Mutating a minibinder against the tail completion and sheath stabilizer protein

The target is the tail completion and sheath stabilizer protein: MTLNQIVKELTTIGNAHEQINFVYFGDVWERLSNGEVTYPAMFMTLTGANVAAKEISYSFSLYFMDRMLMEETNETEVLSDMTQVAGDIVAQLRFPTDYSIVNWTLNQNLPVTFYTESDPDLLAGVKLDAILTVPFINNRCEVPSNYTY

The starting minibinder, our first parent sequence, is: GYDYLVRLEKPYYELIIFDEDDDPVAVLLTLKSGRASQIIENLPPGTYRIYVEFFGNEEILEKYGKDSDYTVTITRLN

Predicted starting complex, target first:
């Protein structure tokens, strides 16, 4: 899989989840500041990549967030709900429905961070640090595709 | 082998360098800043292939412009 195919498949997985109303790849703060977001939301940002023999690993931060009530009375409930959504997504990343397309390996231990934000919105959520490792063999380098985005 | 400084300029591009055995020896990712660099240490003499691709979305294309005028610079350091 190329990086573009990885991002497309992550987006597909996020959009297929019944609880996720918005999926975005890019800068999280820029999107929250400059566009409308429907909640619960899944954000994806790429934080790095590493090479090894016949493999490339891509590091993603996956954010799952929802609005809190005014006065923040439901913070624990939002965090619990977002933890469940994140767990559902992790399960899909480990056991993809189409192994003929998806050939990544997910890191066994995903660091999890809980967070709350009060600006620009009252948000609570879960951040996962996912590393997707893909094999890189001759066929990908010989047949680059033009992407129509 | 020699040391090389590799630079990639244009937001949301990936550059991968492969050796003759198709092993990736470097990967660079540009994000919002549009600049990435890496030093490849002690690179053996040989033939290498460079792969460059945009990995952004339609919104990013509209924001950062149109056609993909990226810049790749490779400088031997020693």
């Amino acid at each position: 899989m190329t990086l573009n195919q990885i991002v497309k498949e992550l987006t597909t997985i996020g959009n297929a989840h019944e609880q996720i109303n918005f999926v975005y790849f890019g800068d999280v703060w820029e999107r929250l500041s400059n566009g409308e977001v429907t909640y619960p939301a899944m954000f994806m940002t790429l934080t790095g990549a590493n090479v090894a023999a016949k493999e490339i690993s891509y590091s993603f931060s996956l954010y799952f967030m929802d609005r809190m009530l005014m006065e923040e009375t439901n913070e624990t409930e939002v965090l619990s709900d977002m933890t469940q959504v994140a767990g559902d997504i992790v399960a899909q990343l480990r056991f993809p429905t189409d192994y003929s397309i998806v050939n990544w390996t997910l890191n066994q231990n995903l660091p999890v961070t809980f967070y709350t934000e009060s600006d620009p919105d009252l948000l609570a959520g879960v951040k996962l640090d996912a590393i997707l490792t893909v094999p890189f063999i001759n066929n990908r380098c010989e047949v680059p595709s033009n992407y129509t985005y | 082998g020699y040391d090389y400084l590799v630079r990639l300029e244009k937001p949301y591009y990936e550059l991968i360098i492969f050796d003759e055995d198709d092993d990736p020896v470097a990967v660079l990712l540009t994000l919002k800043s549009g600049r990435a660099s890496q030093i490849i240490e002690n690179l053996p003499p040989g033939t290498y292939r460079i792969y460059v691709e945009f990995f952004g979305n339609e919104e990013i294309l509209e924001k950062y412009g149109k056609d993909s005028d990226y810049t790749v610079t490779i400088t031997r350091l020693n």

All structures and binding outcomes described here come from computation, and none has been measured.

The first variant carries L31N, in a binder loop where Leu31 rests against the target's Leu46. It comes out ahead in the prediction and becomes the parent sequence. Asn31 makes no lasting contact with the target, and binder Glu59 loses its hydrogen bond to target Tyr24, so the contacts do not explain the gain.

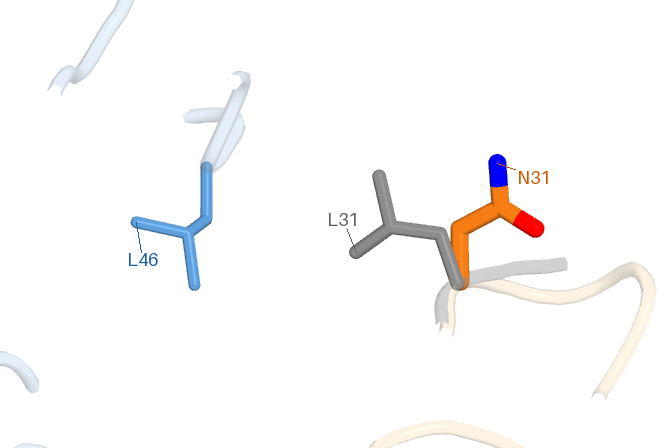
L31N near target Leu46, with the old side chain in gray, the new one in orange and target residues in blue. Only one of the repeated predictions is pictured each time, with dashes for its possible hydrogen bonds; the text goes by what most predictions agree on, which may be fewer bonds.

The next variant combines E14Y and P24F. Binder Glu14 touches target Leu3 and hydrogen-bonds to Tyr58, while the binder's loop residue Pro24 sits against target Val51, Ile56 and Phe136. The pair comes out far behind in the prediction and is dropped. Tyr14 keeps only Leu3. Phe24 spreads over more of the target, from Val51 to Ile56, but binder Asp23 loses its hydrogen bond to the backbone of target Lys54. Either mutation could be responsible.

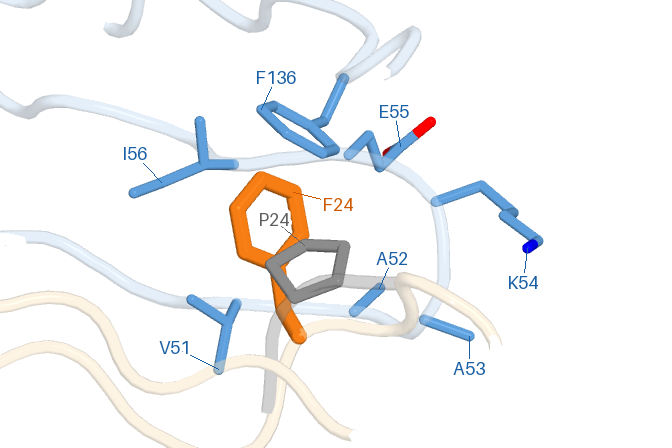
P24F with target Val51 through Ile56 and Phe136.

V25A shortens a residue in the binder's third strand that only grazes target Val51. The result is a predicted loss, so Val25 stays. Alanine still grazes Val51, but binder Val27 loses touch with target Asn50, and binder Tyr51 with target Arg140. Valine suits strands better than alanine does, so it may help by holding the binder's sheet in shape.

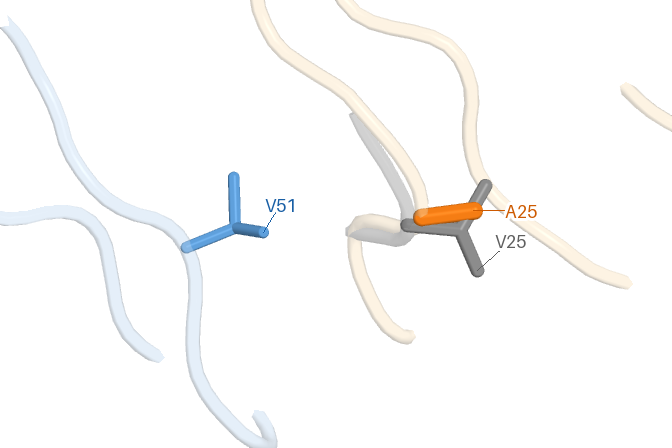
V25A beside target Val51.

D23E adds one methylene to a binder loop residue that lies against target Lys54, hydrogen-bonding to its backbone and forming a salt bridge with its side chain. The predicted loss is large, and Asp23 is retained. Glu23 keeps the hydrogen bond but not the salt bridge, and binder Asp21 loses its backbone hydrogen bond to the same lysine. Since the charge is unchanged, the longer side chain probably places it less well.

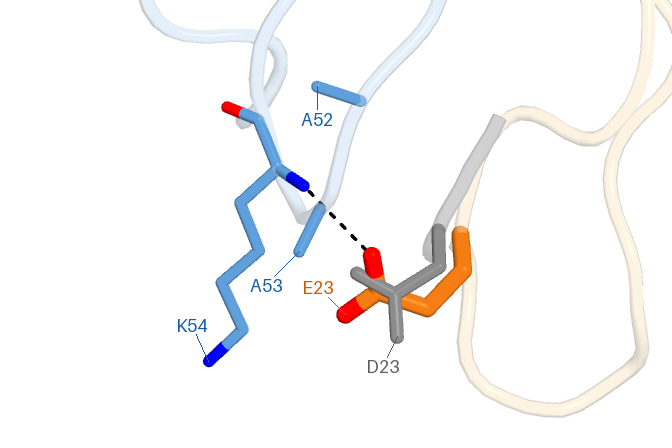
D23E with target Ala52, Ala53 and Lys54.

In another binder loop, F55W enlarges a ring that nestles among the target's Leu3, Phe25 and Leu46. This variant falls far behind in the prediction and is set aside. Its placement on the target is too uncertain to read contacts from. A plausible explanation is that this hydrophobic patch has room for a phenyl ring but not for the bulkier indole.

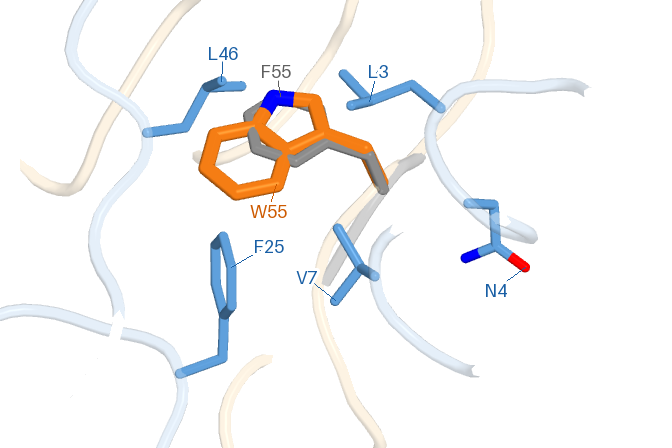
F55W with target residues including Leu3, Phe25 and Leu46.

K32Q removes the charge from a binder loop lysine that forms a salt bridge with target Asp27. It comes out behind in the prediction, and the parent sequence stands. Gln32 only brushes target Asp27 and Glu30. Both are acidic, so a positive side chain likely suits this spot better than a neutral amide.

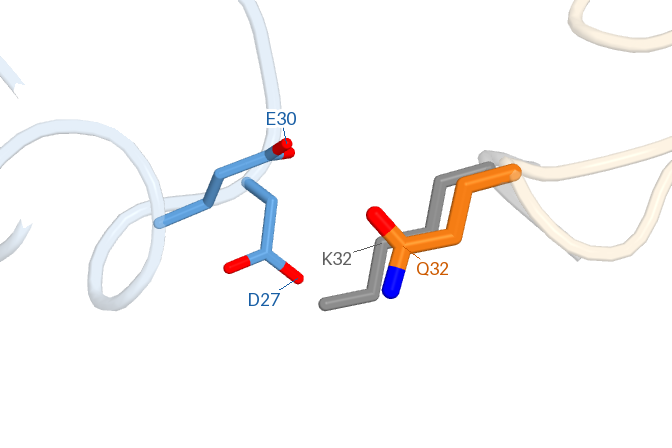
K32Q near target Asp27 and Glu30.

Y13R and L29V arrive together, in the binder's second and third strands. Tyr13 has no persistent partner on the target, whereas Leu29 lies over target Leu46, Gly48 and Ala49. The outcome is a predicted gain, and both mutations enter the parent sequence. Arg13 also lacks a partner, and Val29 covers the same residues as leucine did. Binder Val27 now reaches target Ile56, and the backbone of binder Gly56 hydrogen-bonds to target Asn4. Meanwhile, hydrogen bonds to target Lys54 are lost, and binder Lys32 trades its salt bridge for contact with target Glu30. The smaller valine may let the surfaces settle closer, but neither mutation can be credited alone.

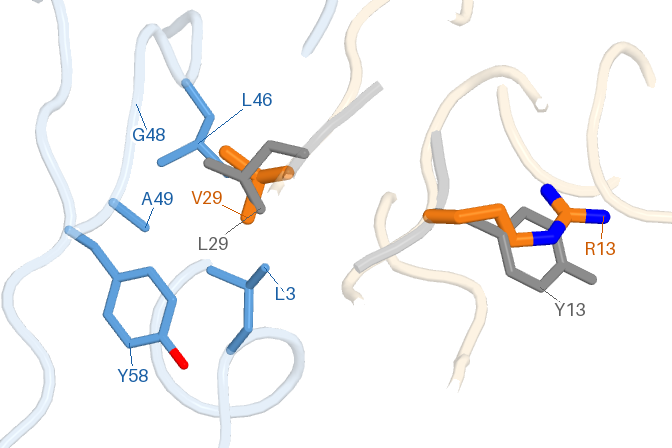
L29V and Y13R with target Leu3, Leu46, Gly48, Ala49 and Tyr58.

Y4V changes a residue in the binder's first strand that has no stable target contact in this parent sequence. The prediction is about level, so Tyr4 remains. Val4 makes no stable contact either. Elsewhere, binder Lys32 regains its salt bridge while some packing is lost, with no apparent net effect.

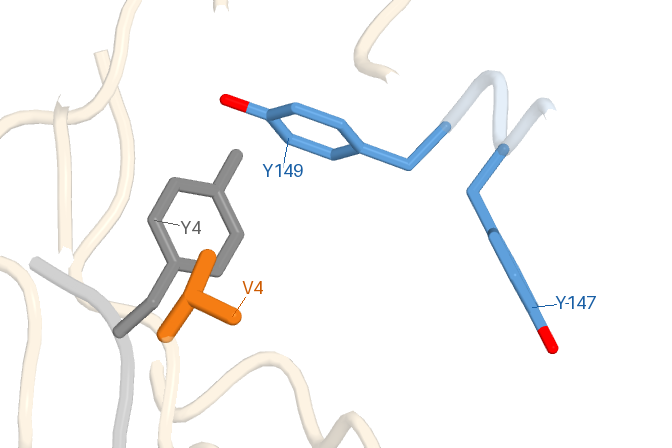
Y4V near target Tyr147 and Tyr149.

P45V replaces a binder loop proline that does not consistently touch the target. Predicted binding hardly moves, and the mutation is not kept. Val45 is similarly unengaged, and binder Pro24 exchanges contact with target Ile56 for Lys54. The loop does not seem to depend on proline's rigidity at position 45.

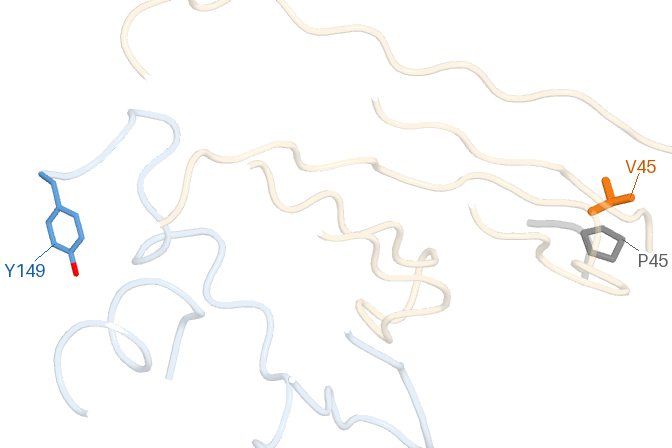
P45V near target Tyr149.

E14I puts a hydrophobic side chain in the binder's second strand, where Glu14 now touches target Leu3, hydrogen-bonds to Tyr58 and forms a salt bridge with Arg140. A predicted loss follows, and Glu14 stays. Ile14 still lies against Leu3 and Tyr58, but it can make neither polar interaction. This suggests that the site rewards the carboxylate as well as the packing of the carbons behind it.

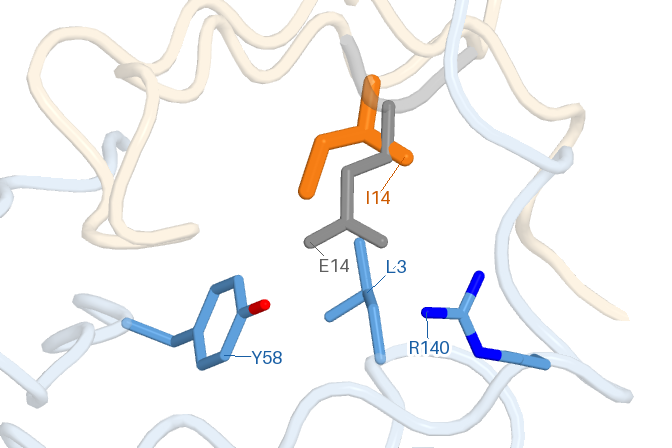
E14I with target Leu3, Tyr58 and Arg140.

P24R brings a long, charged side chain to the binder loop where proline meets target Val51, Ile56 and Phe136. The variant comes out far behind in the prediction and is discarded. Arg24 keeps Val51 and Phe136 but loses Ile56, and the binder shifts on the target. Binder Ile16, Phe18 and Asp23 lose their packing against target Phe136, Asn138 and Lys54, respectively. Compact, rigid proline probably both fits this hydrophobic patch and shapes the loop, which would also agree with the result for the variant containing P24F.

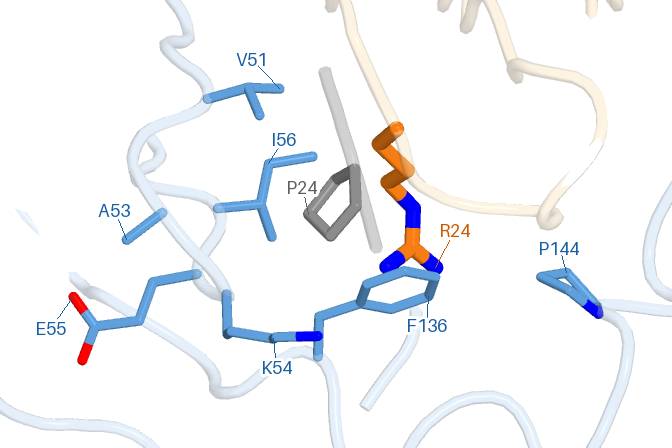
P24R with target residues including Val51, Lys54, Ile56 and Phe136.

I50R alters the binder's fifth strand, at an isoleucine with no regular contact on the target. It comes out ahead in the prediction and joins the parent sequence. Arg50 lies against Tyr147, in the target's C-terminal strand, and hydrogen-bonds to it. Binder Asp21 and Pro24 also pick up contacts with target Lys54, and binder Lys32 again pairs with target Asp27. Arginine's length and polar tip likely let it engage a tyrosine that isoleucine cannot reach.

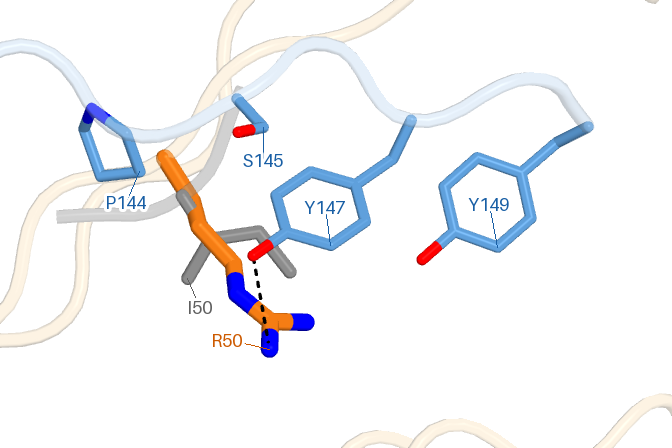
I50R with target Pro144, Ser145, Tyr147 and Tyr149.

In the binder's helix, I60L rearranges the branching of a side chain that leans on target Phe25. The variant draws about level in the prediction, leaving the parent sequence as it is. Leu60 leans on the same ring, so the exact shape seems to matter little here.

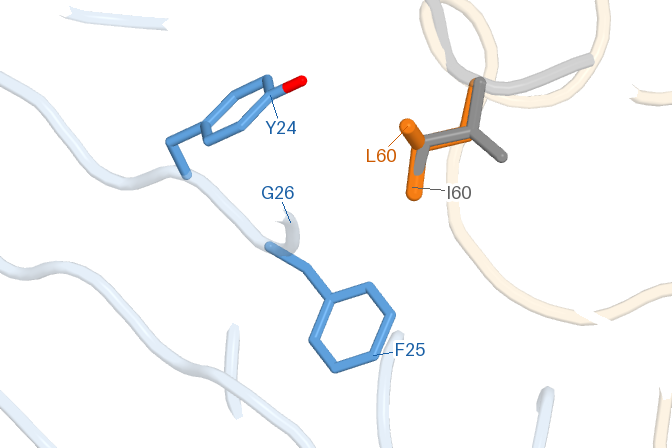
I60L with target Tyr24, Phe25 and Gly26.

T47R lengthens a residue in the binder's fifth strand that sits against target Asn146. There is no clear predicted gain or loss, and Thr47 is kept. Arg47 leaves Asn146 and only skims target Tyr147 and Thr148, while binder Arg50 adds a hydrogen bond between its backbone and that of target Ser145. These changes may roughly cancel.

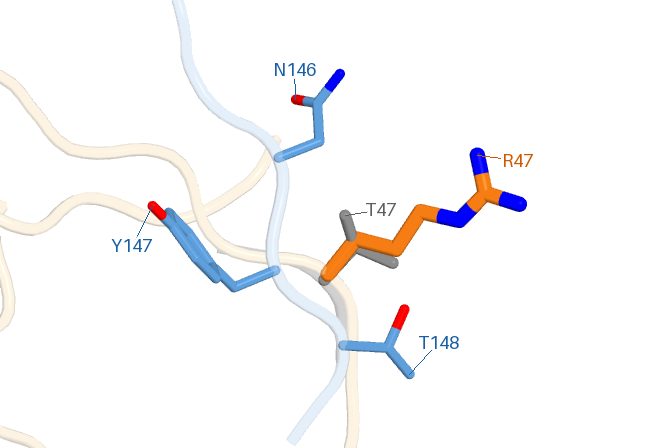
T47R with target Asn146, Tyr147 and Thr148.

Another variant pairs E14R with R50I. The first reverses the charge of binder Glu14, which contacts target Leu3 and Tyr58, and the second removes the binder arginine that engages target Tyr147. Together they give a large predicted loss, and neither is adopted. No reliable binding arrangement emerges. Undoing I50R presumably costs something, and Arg14 may be repelled by target Arg140, but the two effects cannot be separated here.

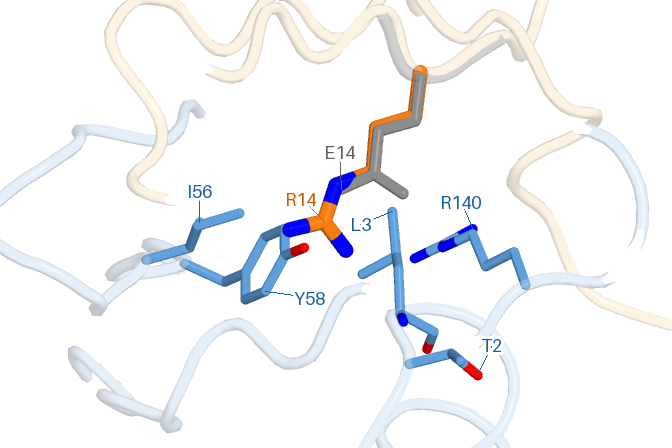
E14R, with the variant overlaid on the parent sequence's pose, near target Leu3, Tyr58 and Arg140.

F18Y adds a hydroxyl to a ring in the binder's second strand that rests on target Phe136 and Asn138. The prediction is essentially unchanged, and so the parent sequence keeps Phe18. Tyr18 preserves both contacts and adds a hydrogen bond to Asn138. Such a bond may merely replace one that the same groups would make with water.

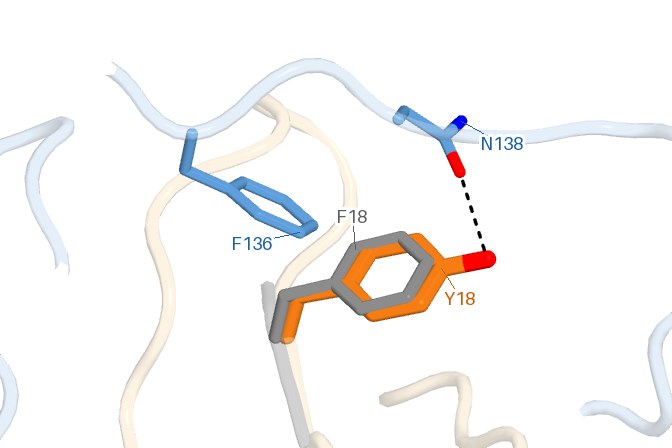
F18Y with target Phe136 and Asn138.

N57Y places an aromatic ring in a binder loop, where Asn57 hydrogen-bonds to the backbone of target Phe25. The prediction puts it far behind, and Asn57 remains. The modelled complex is too uncertain to assign new contacts. A small amide can bond to a backbone at close range, and tyrosine is probably too large to take its place.

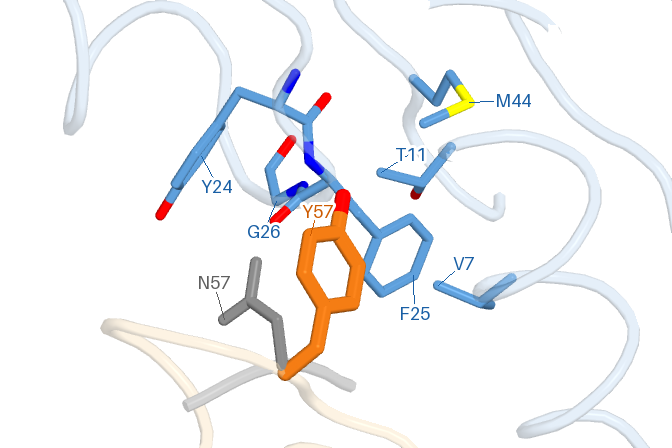
N57Y, with the variant overlaid on the parent sequence's pose, near target Tyr24, Phe25 and Gly26.

I60Y returns to the binder helix and its contact with target Phe25. This variant roughly ties in the prediction and is not carried forward. Tyr60 moves onto target Gly26 and hydrogen-bonds to Glu30 and the backbone of Asp27. In exchange, binder Tyr64 loses its hydrogen bond to that glutamate, and binder Lys32 its packing against that aspartate. The new side chain appears to take over partners that other residues already served.

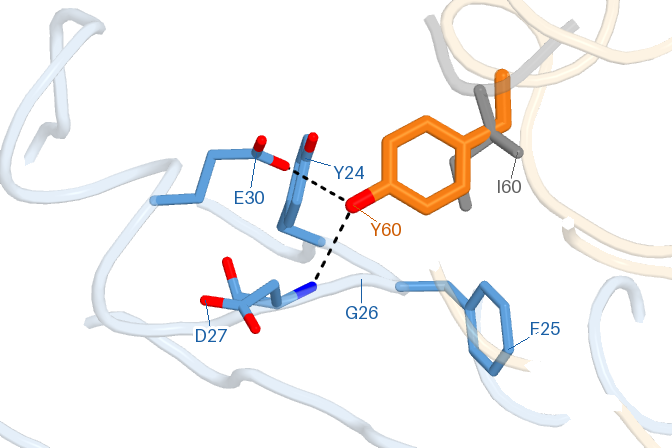
I60Y with target Tyr24 through Asp27 and Glu30.

V27H introduces a polar ring into the binder's third strand, where valine fits against target Ala49, Asn50, Val51 and Ile56. The predicted loss is large, so Val27 stays. His27 keeps all those neighbours, reaches target Tyr58 and hydrogen-bonds to the backbone of Asn50. However, binder Ile16 parts from target Ile56, and binder Pro24 from target Lys54. Histidine likely crowds this mostly hydrophobic surface and is costly to bury, despite its added contacts.

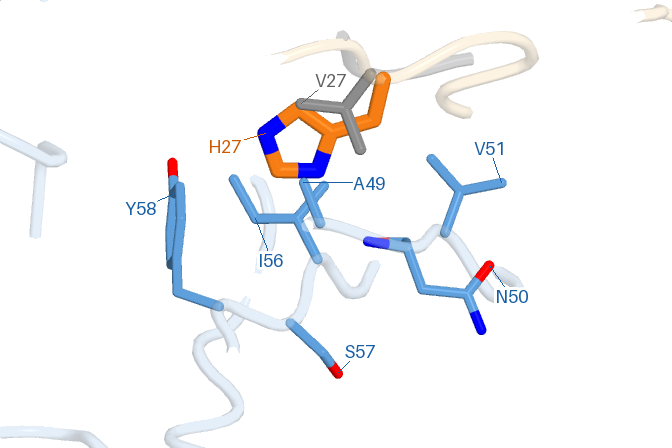
V27H with target Ala49 through Val51 and Ile56 through Tyr58.

The best design overall carries Y13R, L29V, L31N and I50R, and it comes out far ahead of the starting minibinder in the prediction, with a confidently modelled interface. Its sequence is: GYDYLVRLEKPYRELIIFDEDDDPVAVLVTNKSGRASQIIENLPPGTYRRYVEFFGNEEILEKYGKDSDYTVTITRLN

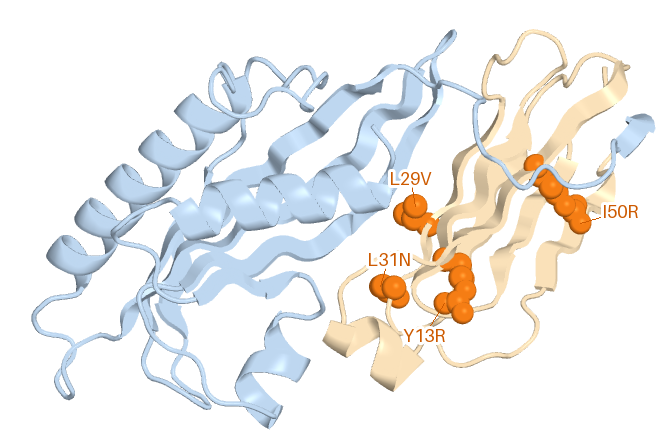
The whole final complex, with the target in pale blue, the binder in pale orange and the side chains that differ from the start as orange spheres.

Against this target, the predictions favor closely fitted nonpolar side chains on the hydrophobic patches. Binder Phe55 sits among target Leu3, Phe25 and Leu46, and binder Pro24 meets target Val51, Ile56 and Phe136. Between them, binder Val27 and Val29 cover the target strand from Leu46 to Val51, although Val29 is only tested together with Arg13.

Around these patches, the predictions favor polar groups of suitable length and charge. The binder offers Glu14 to target Tyr58, the short Asp23 to target Lys54, Lys32 to target Asp27 and the small Asn57 to the backbone of target Phe25. The binder's fifth strand pairs with the target's C-terminal strand, where the long Arg50 reaches target Tyr147. Asparagine is also preferred to leucine at binder position 31, and valine to alanine at 25, though neither has much direct contact.

The substitutions tried at binder positions 4, 18, 45, 47 and 60 make little predicted difference. The changes to avoid are extra bulk at 24, 27, 55 or 57, a longer acid at 23, and removal of the charge at 14 or 32. An added contact is not enough for a predicted gain, especially when it displaces contacts the binder already makes.